Mutations in a minibinder against a Neptuniibacter SAM-dependent methyltransferase

A loop proline, flanked in the structure by a tyrosine, distinguishes the site addressed on this SAM-dependent methyltransferase from Neptuniibacter. The site also takes in an alanine-bearing helix and neighbouring strands, which the 68-residue binder meets with two helices and their connecting loop. All structures and outcomes below come from a computational model and, though plausible, have not been tested experimentally.

Target sequence: MKLSARLEALVAMVGAPYPHIWDCCCDHGYLGYQLLETYPDSVIHFVDVVPSLVAQVDQLLTGTALPPDRWQTHCVDLKTLILPDKRQRHLMIIAGVGGDLMVEMVTQLLRNNKHQSLDFLLCPIRQLYKLRTELNQLGLGLVDEAIVKGGRHFYELIYVSTGSERKISSVGDMWDLTNPVHREYLALNIEHYERMGAQVANPAHPALQAYRKMLRC

Starting binder sequence: MSRERELRDAFRRLDVFARLYRRNGGRAPEAVVDLNVRYLRRRGIDPADIAARFDPRDPAMRALLARL

Computed backbone of the complex, before any changes:
């Protein structure tokens, strides 16, 4: 089965050998299954709050030839999760949620798992500027980032770690204006914040100038 | 700091890229090629470094080398 460009990029972006990789809002489990096939030395954790989705993923995985210690399913609210094996590296992949909820999830994961190095690979569906700004406030640093176009939609992949001291740019530092995908996406962001600033009740959003600065990349 | 560590990390990443490329019928999304090219450029890893570990005629490596 053919993966979307977003899912392929998430899988390809895993930057270290993690004993544990978490598909944190796994939905139908497509990302987690690709991780299983791609990273044989990792235990892949499938998390969702919806019991029927977790049951379907569990049934699918049980029907494979994979050893049962390669994966685990968890029907829990991610914000309550306490990670096992605190001495091992964990990668938390959170995709398909808005930036406000994503900040809540990351905040609670950090709070519930204090004194632990945690890495996050994030793919929010909206509120990118706010999310990036708030990640710095949480003490996370940048590991890597990318822009992906899947069909008509643009995605930002944001890879961060408690162990990185690189500042997370509010609008990203991954821009390459020789890439027509990047030019199109930058223009859309500038247009969005221009329209927002034209409304009488809204002051000029600081993101507008930050995105315009990227035009010189 | 350690060039050997940087190359080792890069080769592991390129092994994953090649595996995904083959599994997907000899292709990769433009974004996946791009993120690997940017990774390699950022670390100063050039075609000669890649050729020390990978066959440059491997279709996956050709896709990367065409962009480097």
């Amino acid at each position: 089965m053919k993966l979307s460009a977003r899912l392929e990029a998430l899988v390809a972006m895993v930057g270290a050998p993690y004993p544990h990789i978490w598909d944190c809002c796994c939905d139908h489990g497509y990302l987690g299954y690709q991780l299983l096939e791609t990273y044989p030395d990792s235990v892949i954790h499938f998390v969702d709050v919806v019991p029927s989705l977790v049951a379907q993923v569990d049934q699918l995985l049980t029907g494979t030839a994979l050893p049962p210690d390669r994966w685990q399913t968890h029907c829990v609210d991610l914000k309550t999760l306490i990670l096992p094996d605190k001495r091992q590296r964990h990668l938390m992949i959170i995709a398909g949620v808005g930036g406000d909820l994503m900040v809540e999830m990351v905040t609670q994961l950090l709070r519930n798992n204090k004194h632990q190095s945690l890495d996050f690979l994030l793919c929010p569906i909206r509120q990118l500027y706010k999310l990036r700004t708030e990640l710095n406030q949480l003490g996370l640093g940048l590991v890597d980032e990318a822009i992906v176009k899947g069909g008509r939609h643009f995605y930002e992949l944001i890879y961060v770690s408690t162990g990185s001291e690189r500042k997370i740019s509010s609008v990203g530092d991954m821009w390459d204006l020789t890439n027509p995908v990047h030019r199109e996406y930058l223009a859309l962001n500038i247009e969005h914040y221009e329209r927002m600033g034209a409304q009488v009740a809204n002051p000029a959003h600081p993101a507008l100038q930050a995105y315009r600065k990227m035009l010189r990349c | 700091m350690s060039r050997e560590r940087e190359l080792r990390d890069a080769f592991r990443r390129l092994d994953v890229f090649a595996r995904l490329y083959r599994r997907n019928g000899g292709r990769a999304p433009e974004a996946v090629v791009d993120l690997n090219v940017r990774y390699l450029r950022r670390r100063g890893i050039d075609p000669a470094d890649i050729a020390a570990r990978f066959d440059p005629r491997d279709p996956a490596m050709r896709a990367l080398l065409a962009r480097l």

Each round mutates the parent, meaning the best binder design so far.

1. Mutating Arg12 to Pro and Arg23 to Leu in helix 1 is predicted to be tolerated, with little net change. Position 12 loses its contact with target Pro17. Leu23 replaces hydrogen bonds to target Gln34 and Thr38 and a salt bridge to Glu37 with packing on Glu37 and Thr38, suggesting that those polar links are replaceable. The parent is unchanged.

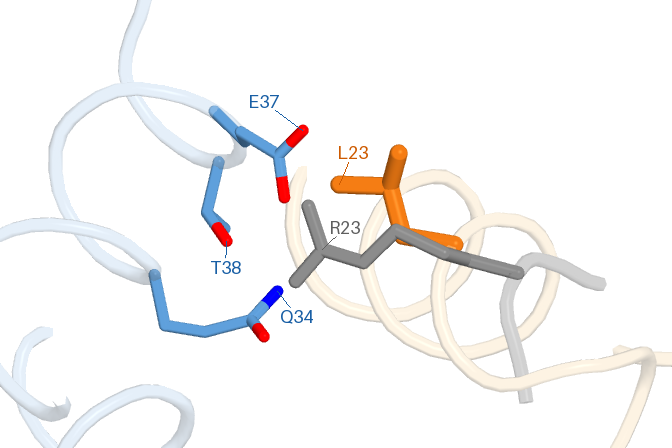
Arg23 to Leu, with the old side chain gray, the new one orange, and target Gln34, Glu37 and Thr38 blue. These views use one predicted model apiece and draw its polar contacts as dashes; some don't hold up in repeat predictions, and the text doesn't count them.

2. Arg27 to Lys and Pro29 to Ala in the loop, with Val32 to Asp in helix 2, give a much poorer predicted binder. Pro29 and Val32 had rested on the target helix bearing Ala5, Glu8, Ala9 and Ala12. The variant cannot be placed reliably and is discarded. A carboxylate facing alanines and a glutamate is a plausible cause, though not isolated here.

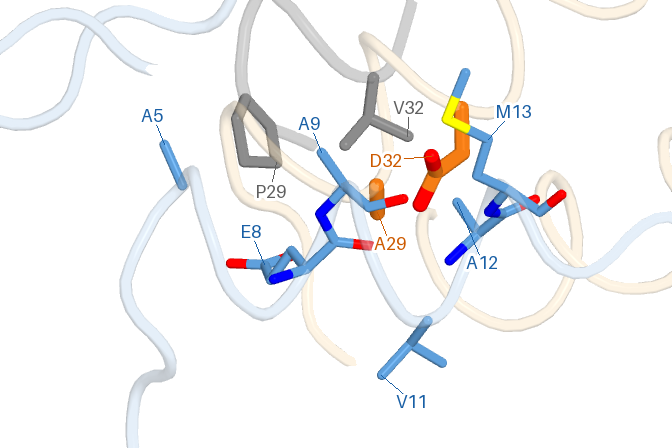
Val32 to Asp and Pro29 to Ala, overlaid on the parent pose beside target Ala5, Glu8, Ala9 and Ala12.

3. With Arg12 to Phe alone, predicted affinity is much higher. The arginine packed only against target Pro17, whereas the ring covers Gly15, Ala16, Pro17 and Tyr39 of the target. A flat, nonpolar face probably suits this patch of small residues and rings. Binder Arg43 gains a hydrogen bond to the target Val143 backbone, while binder Arg42 loses its salt bridge to target Asp144. This variant becomes the parent.

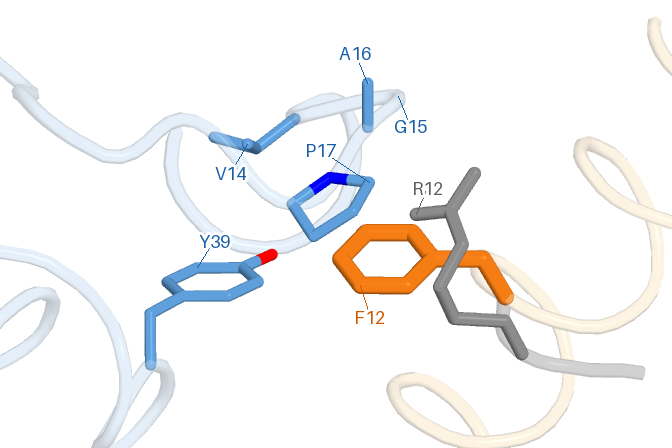
Arg12 to Phe beside target Gly15, Ala16, Pro17 and Tyr39.

4. Arg13 to Phe in helix 1 is predicted to be severely damaging and is dropped. Arg13 had touched target Gly15 and paired with target Asp144. A ring cannot supply that positive charge, which may explain why no dependable binding mode emerges.

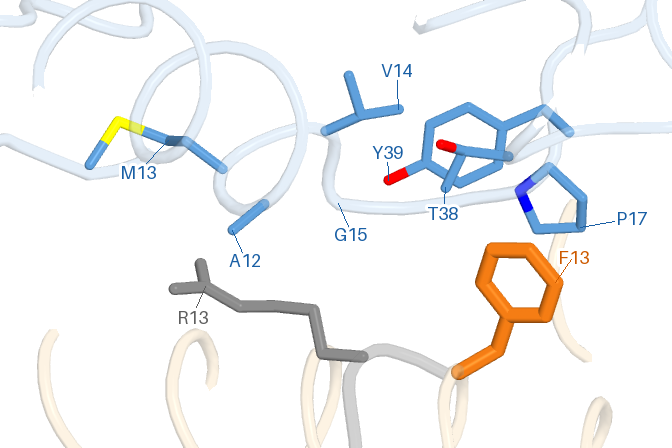
Arg13 to Phe near target Met13, Val14 and Gly15.

5. Predicted affinity is far lower after Asp9 to Leu and Leu20 to Pro in helix 1, with Ala31 to Trp in helix 2. Asp9 had only grazed the target, but Leu20 lay against target Val11, Ala12 and Thr38, and Ala31 against target Val148. Proline could disrupt the helix and tryptophan could crowd the interface; the variant's placement is too uncertain to tell. The parent stays.

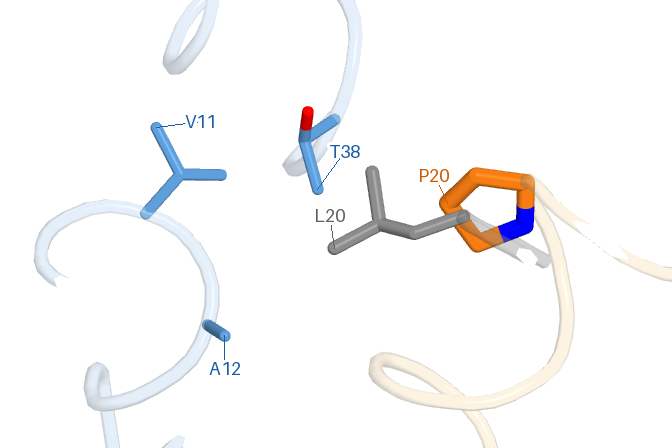
Leu20 to Pro, overlaid on the parent pose beside target Val11, Ala12 and Thr38.

6. Reverting Phe12 to Arg while mutating Leu35 to Met in helix 2 yields a poorer predicted binder, which is not kept. Position 12 again reaches only target Pro17. Met35 retains contact with target Ala9 and exchanges target Ala146 for Met13. Given round 3, loss of the ring is the likelier cause.

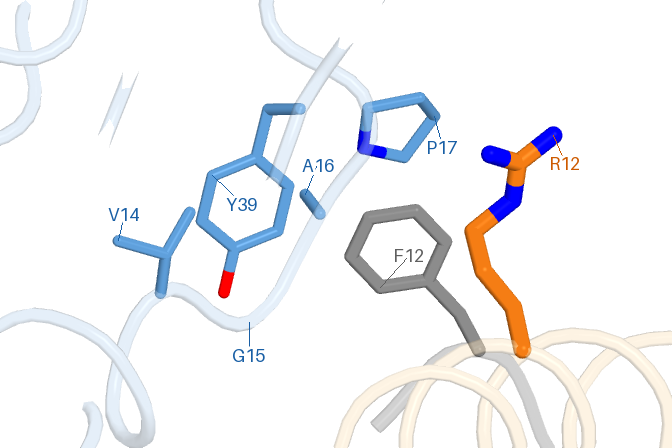
Phe12 to Arg beside target Gly15, Ala16, Pro17 and Tyr39.

7. Together, Arg13 to Lys, Pro29 to Asn and Arg43 to Trp (in helix 2) are predicted to be very damaging. The original residues contacted target Asp144, Glu8 and the Val143 backbone, respectively. Although lysine preserves the charge at position 13, no convincing complex results, and the three effects cannot be separated. None is retained.

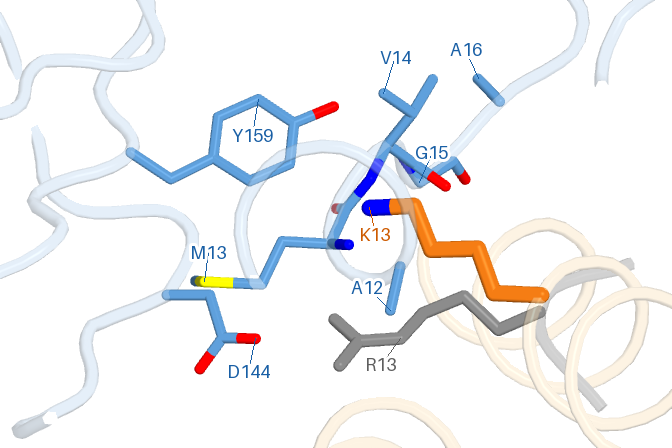
Arg13 to Lys, overlaid on the parent pose near target Gly15 and Asp144.

8. Val16 to Trp in helix 1 makes predicted affinity much lower and is rejected. The valine sat against target Tyr39. The variant has no well-defined position on the target, perhaps because the bulky indole does not fit that space.

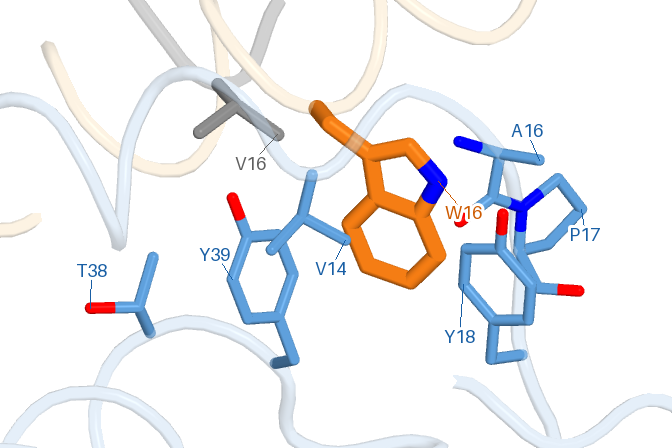
Val16 to Trp near target Pro17, Thr38 and Tyr39.

9. Combining Val32 to Asp with Arg43 to Phe produces a far poorer predicted binder, so the parent remains. Val32 had packed against target Glu8, Ala9 and Ala12, and Arg43 had bonded to the target Val143 backbone. As in round 2, the binder cannot be confidently positioned. This adds suspicion to Asp32, although phenylalanine also removes a hydrogen-bond donor.

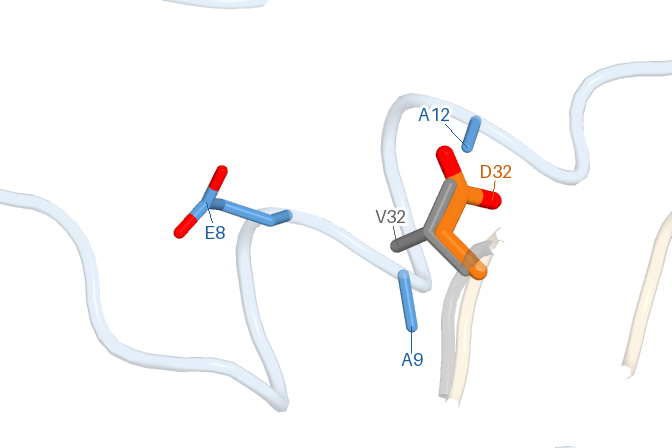
Val32 to Asp, overlaid on the parent pose beside target Glu8, Ala9 and Ala12.

10. Phe12 to Val with Arg38 to Val, in helix 2, is predicted to be strongly damaging. Val12 scarcely reaches target Gly15, while position 38 leaves target Asp173 and Met174 for Asn179 and His182. The binder shifts and loses hydrogen bonds to target Gln34 and Glu8. The valines may be too short to hold the earlier arrangement, and neither is kept.

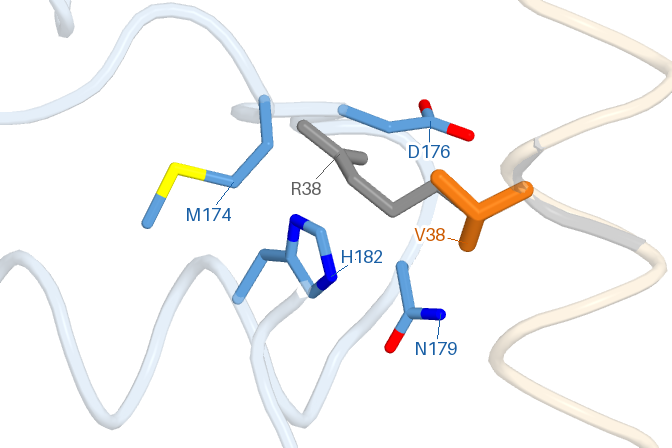
Arg38 to Val, with the parent overlaid on the new pose, near target Met174, Asn179 and His182.

11. For Pro29 to Leu with Val32 to Ile, predicted affinity is far lower. Both original residues touched target Glu8, and Val32 also met target Ala9 and Ala12. Room against this helix may be limited, but without a trustworthy complex neither mutation can be singled out. Both are discarded.

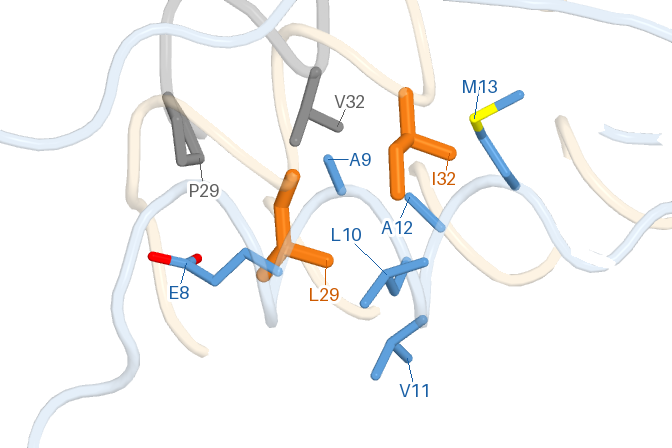
Val32 to Ile and Pro29 to Leu, overlaid on the parent pose beside target Glu8, Ala9 and Ala12.

12. Val16 to Gly, Asn36 to Gln and Arg38 to His make a better predicted binder, which becomes the parent. In helix 2, Asn36 had no persistent contact, whereas the longer Gln36 hydrogen-bonds to the target Ala12 backbone. His38 bonds to the backbone of target Met174 instead of Asp173, and packs against target Met174, Asp176 and His182. Gly16 gives up most contact with target Tyr39. The helix 2 gains plausibly outweigh that loss, though no mutation is isolated.

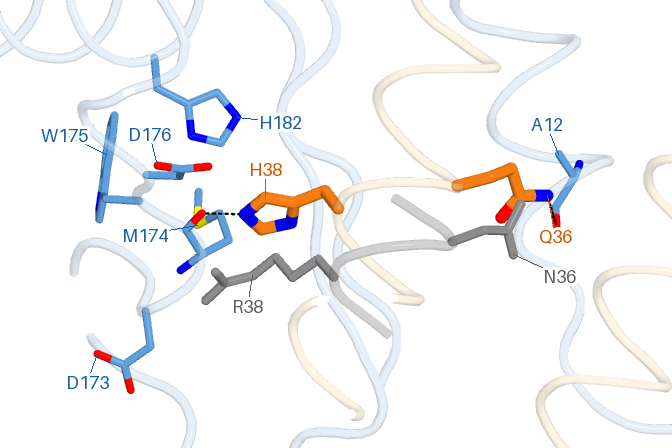
Arg38 to His and Asn36 to Gln with target Ala12, Met174, Asp176 and His182.

13. Val32 to Gly lowers predicted affinity and is not adopted. Packing against target Glu8 and Ala9 disappears, and binder Leu35 loses target Ala146. The valine probably supplies useful nonpolar surface, and glycine may also loosen helix 2.

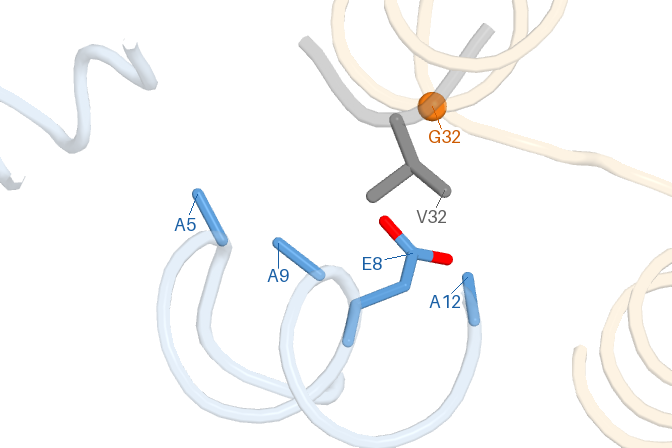
Val32 to Gly beside target Glu8, Ala9 and Ala12.

14. Leu35 to Phe and Arg42 to Trp, both in helix 2, are predicted to be highly damaging as a pair. Leu35 had nestled among target Ala9, Met13 and Ala146. Arg42 had bonded to the target Asp173 backbone, despite lying near the like-charged target Arg166. Crowding or loss of that bond could explain why no reliable complex forms. The parent is retained.

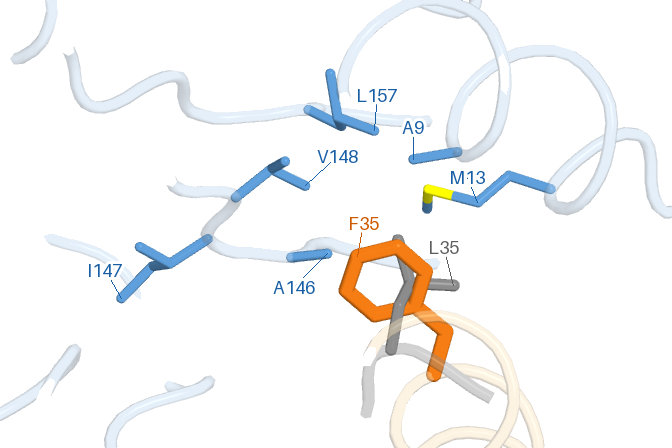
Leu35 to Phe among target Ala9, Met13, Ala146 and Val148.

15. Arg5 to Glu, Phe11 to Arg and Phe12 to Pro, all in helix 1, give a poorer predicted binder and are dropped. Positions 5 and 11 make no lasting target contact before or after. Pro12 keeps target Ala16 and Pro17 but loses Val14, Gly15 and Tyr39. The smaller footprint is a likely cause, although effects within the binder remain possible.

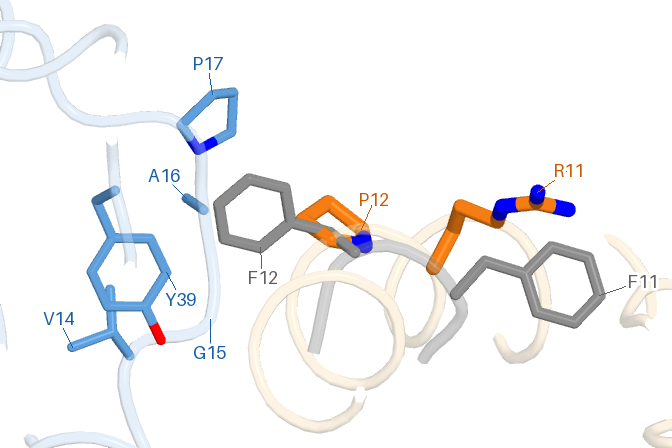
Phe12 to Pro and Phe11 to Arg with target Val14 through Pro17 and Tyr39.

16. Pro29 to Asp with Leu35 to Met is predicted to be advantageous, and both are carried forward. Met35 adds target Ala12 and Val148 to the leucine's contacts, perhaps because its flexible chain adapts to the hollow. Asp29 touches target Ala5 and forms a backbone hydrogen bond to target Glu8, despite their like charges. Binder Asp34 also gains a bond to target Asn179. Neither mutation earns sole credit, and Met35 also appeared in the poorer variant of round 6.

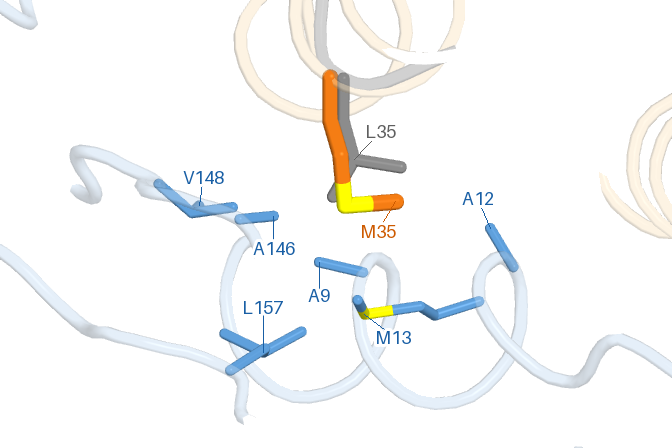
Leu35 to Met among target Ala9, Ala12, Met13, Ala146 and Val148.

17. With Leu20 to Ser and the loop mutation Ala28 to Asn, predicted affinity is lower, and the parent stands. Ser20 trades packing against target Glu8, Ala12 and Gln34 for a hydrogen bond to Gln34. Asn28, where alanine barely met the target, bonds to target Glu8 and the Leu3 backbone. These polar gains apparently fail to repay the lost packing.

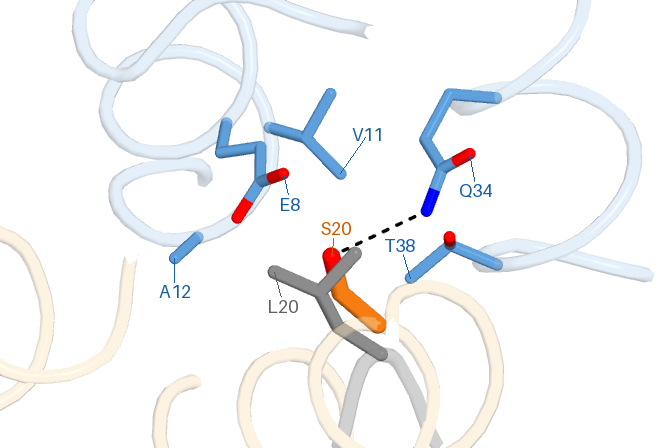
Leu20 to Ser near target Glu8, Ala12 and Gln34.

The best design comes from round 16 and has much higher predicted affinity than the start. It carries Arg12 to Phe, Val16 to Gly, Pro29 to Asp, Leu35 to Met, Asn36 to Gln and Arg38 to His.

Final binder sequence: MSRERELRDAFFRLDGFARLYRRNGGRADEAVVDMQVHYLRRRGIDPADIAARFDPRDPAMRALLARL

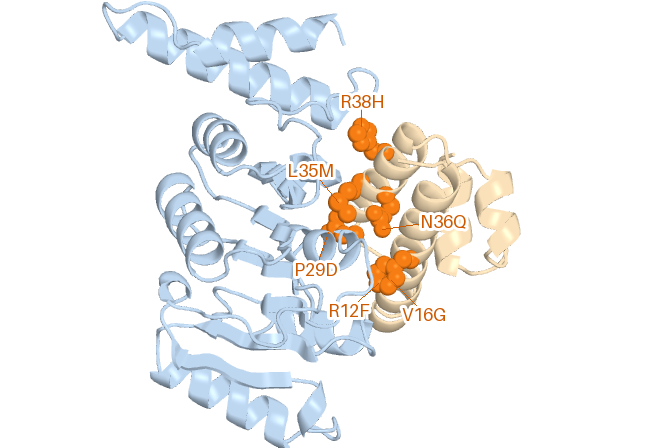
The final complex, with the target pale blue, the binder pale orange and side chains that differ from the start as orange spheres.

The predictions most clearly favor an aromatic ring at binder position 12 over the target's Pro17 loop, arginine at 13 opposite target Asp144, and a compact valine at 32 against the target's alanine-bearing helix. With less certainty, because the mutations came in groups, they favor leucine at binder position 20, flexible methionine at 35 together with aspartate at 29, and glutamine and histidine at 36 and 38 to reach the target backbone. They disfavor tryptophan at binder position 16, phenylalanine at 13 and glycine at 32. The grouped mutations also caution against negative charge at 32, a rigid ring at 35, and proline or a small polar side chain at 20.